Shaping a nanobody around an exposed tryptophan

A tryptophan sits on a helix of the polymerase beta nucleotidyltransferase domain-containing protein from Methanosarcinales, with a phenylalanine and a tyrosine nearby. Our nanobody is modelled against this aromatic patch and the strand beside it. Every structure here is computed, and every change in binding is a prediction, not a measurement.

The target sequence is: MISKNDKLLILKYAKKYKLTRVILFGSSSERTDANDIDIGVIGLAPESFFDFCWELYRDLSKPLDVIDLSKDCLFNKLVKRDGVVLYG

The starting nanobody is: QVKLQESGGGLVQPGESLTLSCAVSVRGFIVNAMGWYRQAPGKQREMVASITRNGEPDYLDSVKGRFTVSRDNTKNTVKLQMNSLKPEDTAIYYCNAMLQDPYRVRNYWGQGTQVTVSS

Predicted complex (target, then binder):
């Protein structure tokens, strides 16, 4: 679960980098005090990957774990199916 | 396997200094950024200082001018020089490292080191 401010920051940068979709996953959980925010992204240009992650790392209240969902593998399929769409 | 090892915490008087150090042991990943977060009792963890591979630092406003973050890329070590310590700096300080491969970025945490500034 993420704060309203962190969600707004993620949406801001999703628009800046013209992403197709952002999906929150790793709902880590029922456990509560997650130390990280986990997102999967679609449409992030490879050359922009570092800058996107770094800008969010600086601005978010928690460090961001990012997965590029463009690769077609079982894990990414499950994230797309079961995750919470934040953008797109 | 990724391992972060913190050191340097302790009990000090207001106005004194401490240096925190963290070594990151990793194979097969780029250590993109490293930094320090802190958590005081009953509060959320907050970023204190971070630094890129290129040496560009960023700081929590309340520590600017008092704390300095630095890194040694050959040893994958990050340090936090904490000067002019205040009681409100009392917290557990955690090392964090942002590791990158072509398809993902993940963050790893140390176990924490206690910094206590007596009031």
């Amino acid at each position: 679960m993420i704060s309203k401010n962190d969600k707004l920051l993620i949406l801001k940068y999703a628009k800046k980098y013209k992403l197709t979709r952002v999906i929150l996953f790793g709902s880590s959980s029922e456990r509560t005090d997650a130390n990280d925010i986990d997102i999967g992204v679609i449409g992030l240009a490879p050359e922009s990957f570092f800058d996107f992650c770094w800008e969010l790392y600086r601005d978010l209240s928690k460090p961001l774990d990012v997965i590029d969902l463009s690769k077609d593998c079982l894990f990414n399929k499950l994230v797309k199916r079961d995750g919470v769409v934040l953008y797109g | 396997q990724v391992k972060l090892q913190e050191s340097g915490g302790g009990l000090v008087q207001p106005g004194e200094s401490l240096t925190l150090s963290c070594a990151v042991s990793v194979r097969g990943f780029i250590v993109n950024a490293m930094g320090w977060y802190r958590q005081a009792p009953g509060k959320q963890r907050e970023m204190v200082a971070s630094i890129t591979r290129n040496g560009e630092p960023d700081y929590l406003d309340s520590v600017k001018g008092r704390f300095t973050v630095s890194r040694d890329n050959t040893k994958n070590t990050v340090k936090l020089q904490m000067n002019s310590l205040k009681p409100e700096d009392t917290a557990i300080y955690y090392c964090n490292a942002m590791l990158q491969d072509p398809y993902r970025v993940r963050n790893y945490w140390g176990q924490g080191t206690q910094v206590t500034v007596s009031s």

Residues are numbered sequentially along each chain, not by an antibody scheme. The tryptophan is the target's W54, flanked by F50 and Y57. The nanobody's CDR1 and CDR2 loops face this helix, while CDR3 runs along target residues L64 to D68. All substitutions are in the nanobody, and each variant is made from the best design so far and compared with it.

D101L, in CDR3, is predicted to leave binding about the same. The aspartate only grazes the target's F49, and leucine finds no lasting contact, so the extra hydrophobic surface seems to have nothing to cover. The starting design stays.

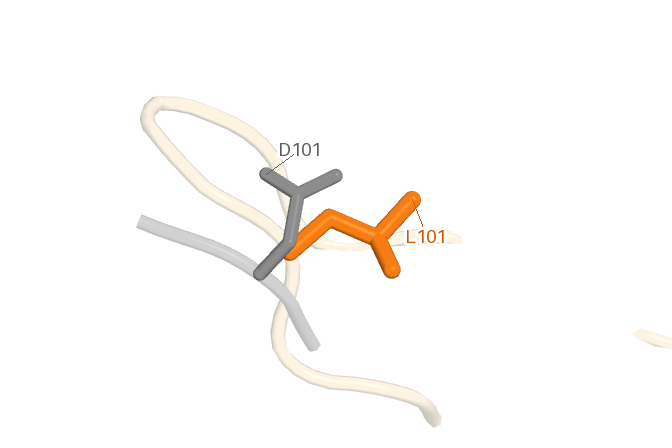
D101L, with no target residue near enough to draw; close-ups show the old side chain in gray, the new in orange and target residues in blue. Each close-up shows one of several predicted models, with close polar atoms joined by dashes; the text follows the consensus of the predictions, so the two can differ.

M98L, also in CDR3, is expected to hurt. Methionine lies against the target's W54 and Y57, whereas the leucine variant cannot be placed reliably on the target. A flexible, unbranched chain may fit beside these rings better than a shorter, forked one.

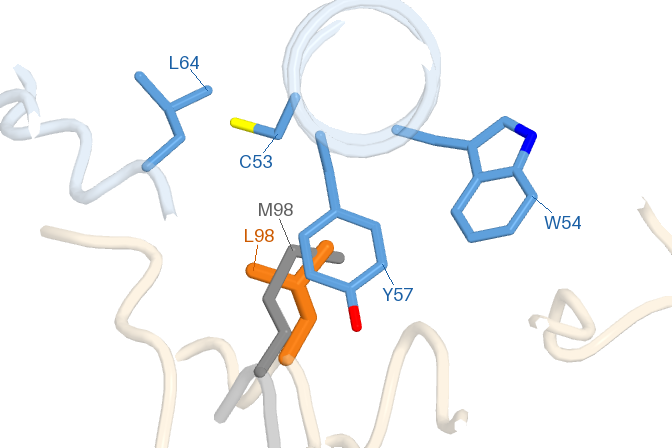
M98L beside target residues C53, W54, Y57 and L64.

G35P/N96K is predicted to weaken binding. G35 in CDR1 sits at the edge of the target's Y57, and N96 in CDR3 hydrogen-bonds to that tyrosine. The variant has no dependable model. Proline restricts the backbone and lysine is long and charged, so either could be responsible.

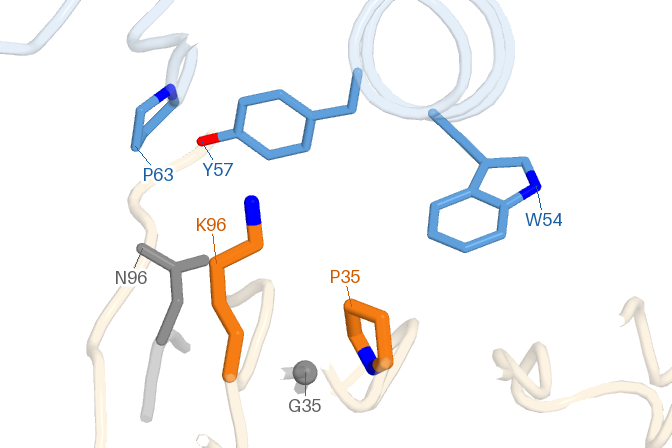
G35P/N96K with the target's W54, Y57 and P63.

With S50N/N96P, binding is expected to weaken. S50 in CDR2 lightly brushes the target's W54 and Y57, and proline at 96 cannot supply asparagine's side-chain hydrogen bond. The binding mode becomes uncertain, and the two effects cannot be separated.

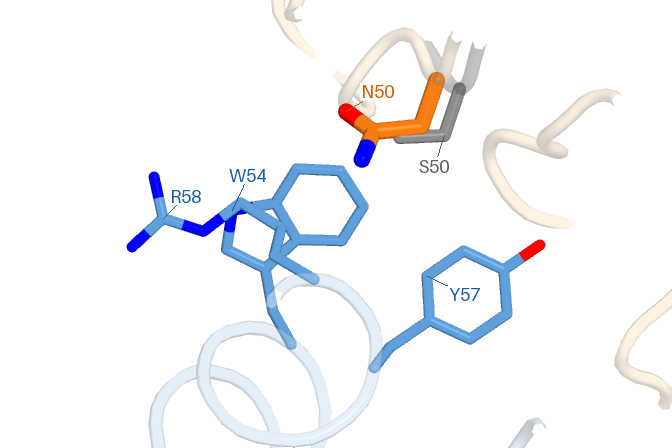
S50N, overlaid on the earlier design's pose, near target residues W54, Y57 and R58.

R104K/N107T, both in CDR3, is expected to hurt. R104 rests on the target's I67, while N107 hydrogen-bonds to D65 and the backbone of L64. No clear arrangement emerges for the variant. Threonine may be too short to replace the amide, though the lysine could also contribute.

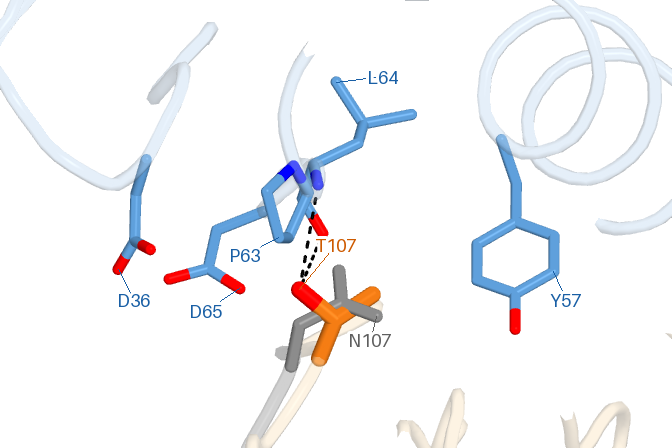
N107T among target residues D36, Y57, P63, L64 and D65.

T52R, in CDR2, is predicted to strengthen binding greatly. Threonine packs against the target's W54, and arginine keeps that contact while adding a salt bridge to the target's D51. Its long stem and charged tip plausibly suit a ring with an acid beside it. The nanobody's G35 backbone also gains a hydrogen bond to the target's Y57, although a few contacts elsewhere lapse. This becomes the best design so far.

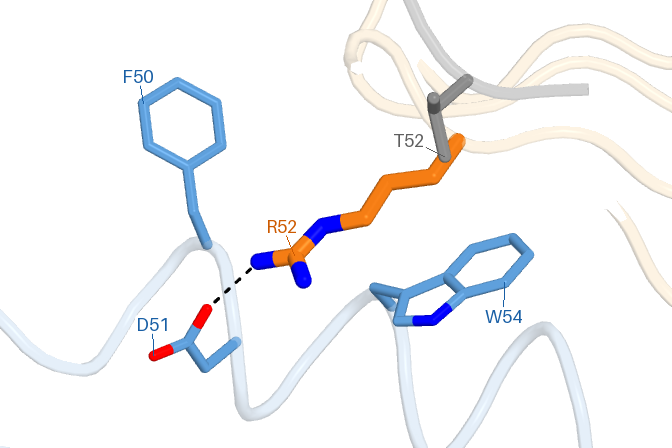
T52R with the target's F50, D51 and W54.

R52N/E56F, both in CDR2, is predicted to weaken binding. Asparagine still touches the target's W54 but loses the salt bridge, and phenylalanine makes less contact with W54 than the glutamate did. Either loss could matter, and R52 stays.

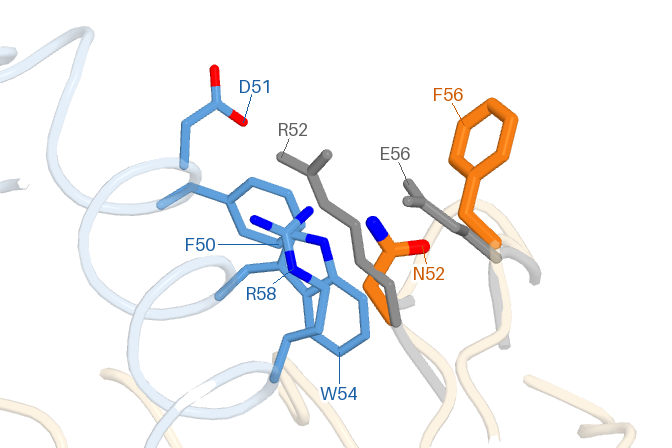
R52N/E56F near target residues F50, D51, W54 and R58.

R52I/N96F is expected to hurt badly. Isoleucine lies against the target's F50 and W54, and phenylalanine against W54 and Y57. However, the salt bridge goes, along with the hydrogen bonds from nanobody positions 35 and 96 to Y57. The new hydrophobic packing apparently cannot repay the polar losses.

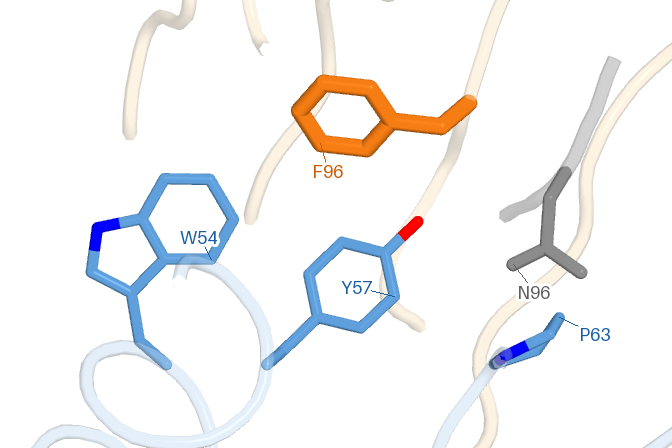
N96F beside the target's W54, Y57 and P63.

A33V, in CDR1, is predicted to weaken binding sharply. Valine touches the target's W54 and Y57 just as alanine does, but the backbones of the nanobody's G35 and N96 lose their hydrogen bonds to Y57. In this design, the extra bulk may nudge the nanobody out of position.

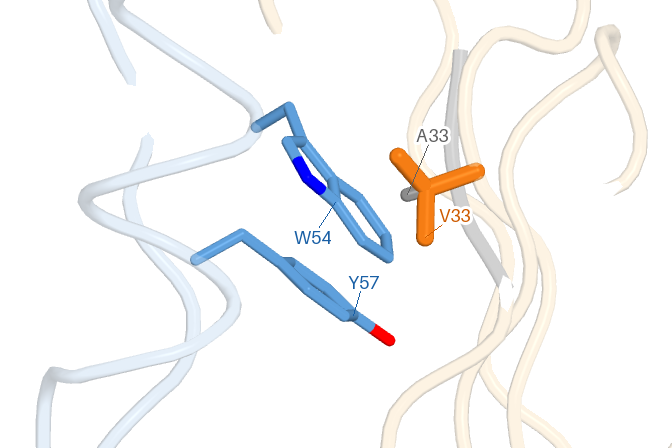
A33V against target residues W54 and Y57.

N107L is expected to do considerable harm. In the best design so far, this CDR3 asparagine hydrogen-bonds to the target's D36 and D65, and with leucine the complex cannot be modelled convincingly. Leucine is similar in size but has no polar group, which suggests that the amide is what matters.

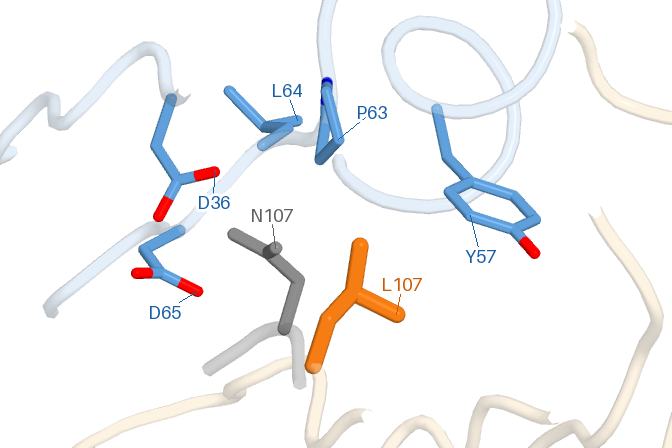
N107L with the target's D36, Y57, P63, L64 and D65.

For I51E/V105R, the prediction is much weaker binding. I51 in CDR2 hardly meets the target, while V105 in CDR3 packs against the target's F49 and C53 and pairs its backbone with V66. The variant finds no reliable placement. Arginine may not fit this hydrophobic spot, or glutamate may unsettle the nanobody's fold.

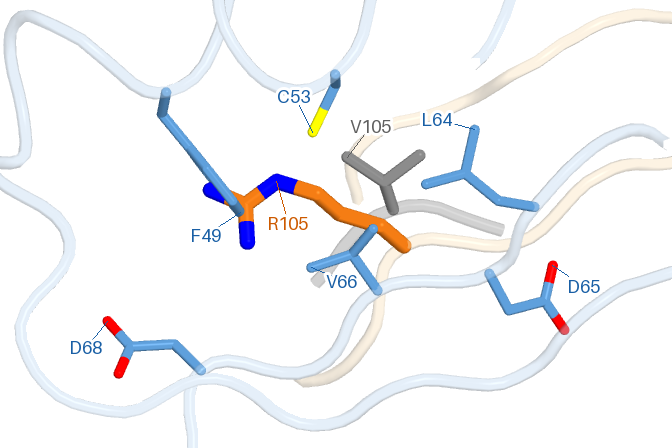
V105R, overlaid on the earlier design's pose, among target residues F49, C53, L64, D65, V66 and D68.

A33V/V105A is predicted to strengthen binding. A105 gives up valine's packing on the target's F49 and C53 but keeps the backbone bond to V66. V33 remains on the target's W54 and Y57, and the nanobody's N32 gains a hydrogen bond to the backbone of target F50. Since A33V alone is expected to hurt, V105A makes the difference, perhaps by letting the nanobody settle around the larger residue at 33. The backbone bonds to Y57 are lost here too, so their absence cannot fully explain the result for A33V alone. Both substitutions are carried forward.

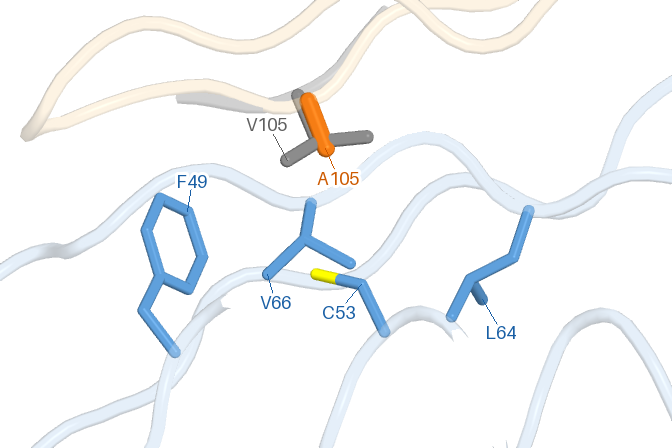
V105A beside the target's F49, C53, L64 and V66.

I30F/M98Y is expected to hurt severely. In CDR1, phenylalanine touches the target's F50 as isoleucine did. Tyrosine at 98 keeps contact with the target's C53 and Y57 and hydrogen-bonds to the backbone of L64, but the nanobody's Y37 and S50 come away from Y57. The larger rings may crowd the interface, though neither can be singled out.

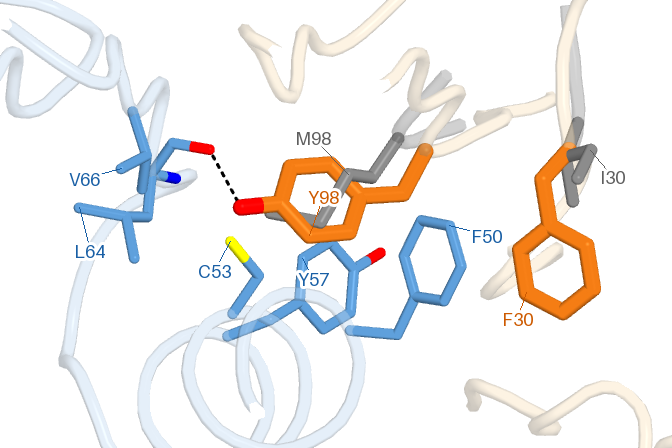
I30F/M98Y with target residues F50, C53, Y57, L64 and V66.

R52L/N107E is predicted to weaken binding by a wide margin, leaving no trustworthy model of the complex. Leucine cannot form the salt bridge to the target's D51, and glutamate would bring a negative charge close to the target's D36 and D65. Repulsion is plausible, but both changes could contribute.

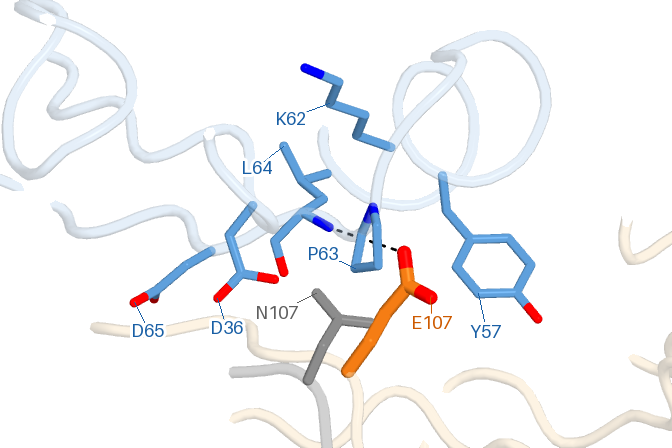
N107E among the target's D36, Y57, K62, P63, L64 and D65.

R52T/D101Y is expected to help. Threonine keeps contact with the target's W54 but gives up the salt bridge, and tyrosine only skims the target's F49. Elsewhere, the nanobody's G35 regains its hydrogen bond to target Y57, its R53 meets F50 and its A105 meets C53. The contacts at the substituted positions do not explain the gain, but the salt bridge appears dispensable in this setting. This is now the best design so far.

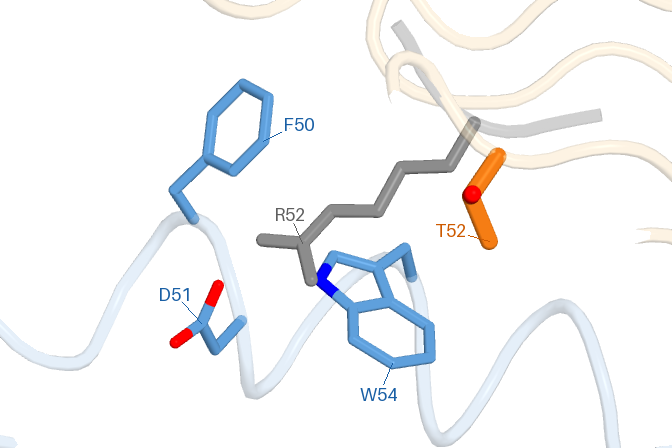
R52T near target residues F50, D51 and W54.

V33A/R106K is predicted to make little difference. Alanine keeps contact with the target's Y57 but loses W54, while lysine in CDR3 forms a salt bridge with the target's D65, which arginine hardly reached. The effects may cancel, or both may be small. Neither substitution is kept.

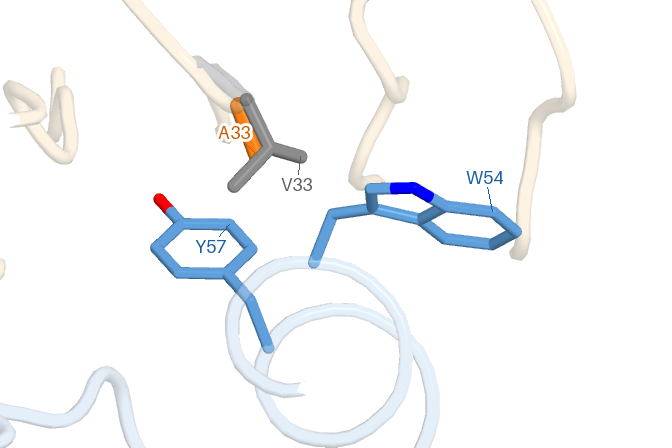
V33A beside the target's W54 and Y57.

N32L/E56I is expected to hurt. Leucine in CDR1 still packs against the target's F50 but cannot hydrogen-bond to its backbone as asparagine does, and the nanobody's I30 and R53 lose touch with that ring. Isoleucine at 56 has no stable contact. The lost hydrogen bond is a likely cause, though the pair leaves this open.

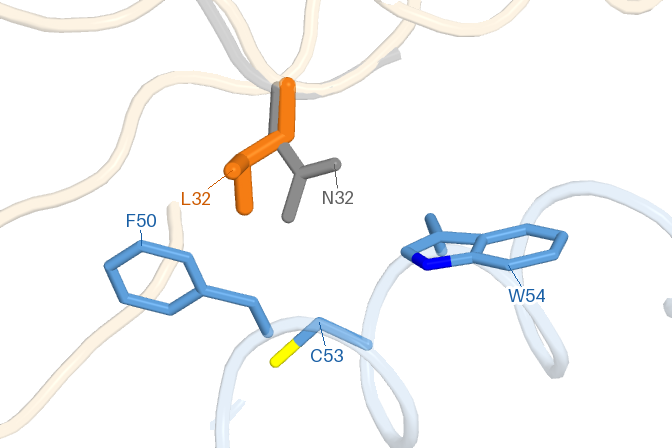
N32L with target residues F50, C53 and W54.

The best design overall carries A33V/D101Y/V105A, with position 52 back at threonine. It is predicted to bind much more strongly than the start, and its interface is modelled with confidence.

Its sequence is: QVKLQESGGGLVQPGESLTLSCAVSVRGFIVNVMGWYRQAPGKQREMVASITRNGEPDYLDSVKGRFTVSRDNTKNTVKLQMNSLKPEDTAIYYCNAMLQYPYRARNYWGQGTQVTVSS

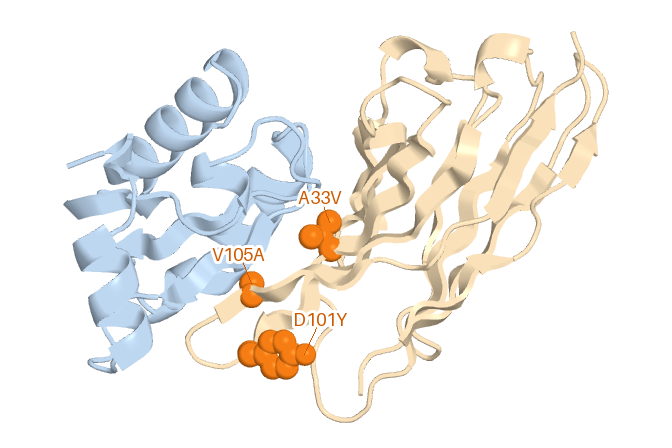
The final complex, with the target in pale blue, the nanobody in pale orange and side chains that differ from the start as orange spheres.

The predictions favor a binder that covers the target's aromatic helix with modestly sized side chains. Nanobody I30 and N32 meet the target's F50, with the asparagine also bonding to its backbone. The target's Y57 is held by packing from the nanobody's V33, Y37 and flexible M98, and by hydrogen bonds from its G35 and N96. Position 52 rests on the target's W54, as either arginine or threonine depending on the rest of the design.

Along the target's strand, the models favor backbone pairing from nanobody positions 103 and 105, and an asparagine at 107 to bond with the target's D36, L64 and D65. Size seems to be shared between nanobody positions 33 and 105, where valine at 33 is favored only with alanine at 105. The predictions argue against replacing the asparagines at 32, 96 and 107, putting leucine or a bulky ring at 98, or placing a long charged side chain at 105, although much of that evidence comes from paired substitutions.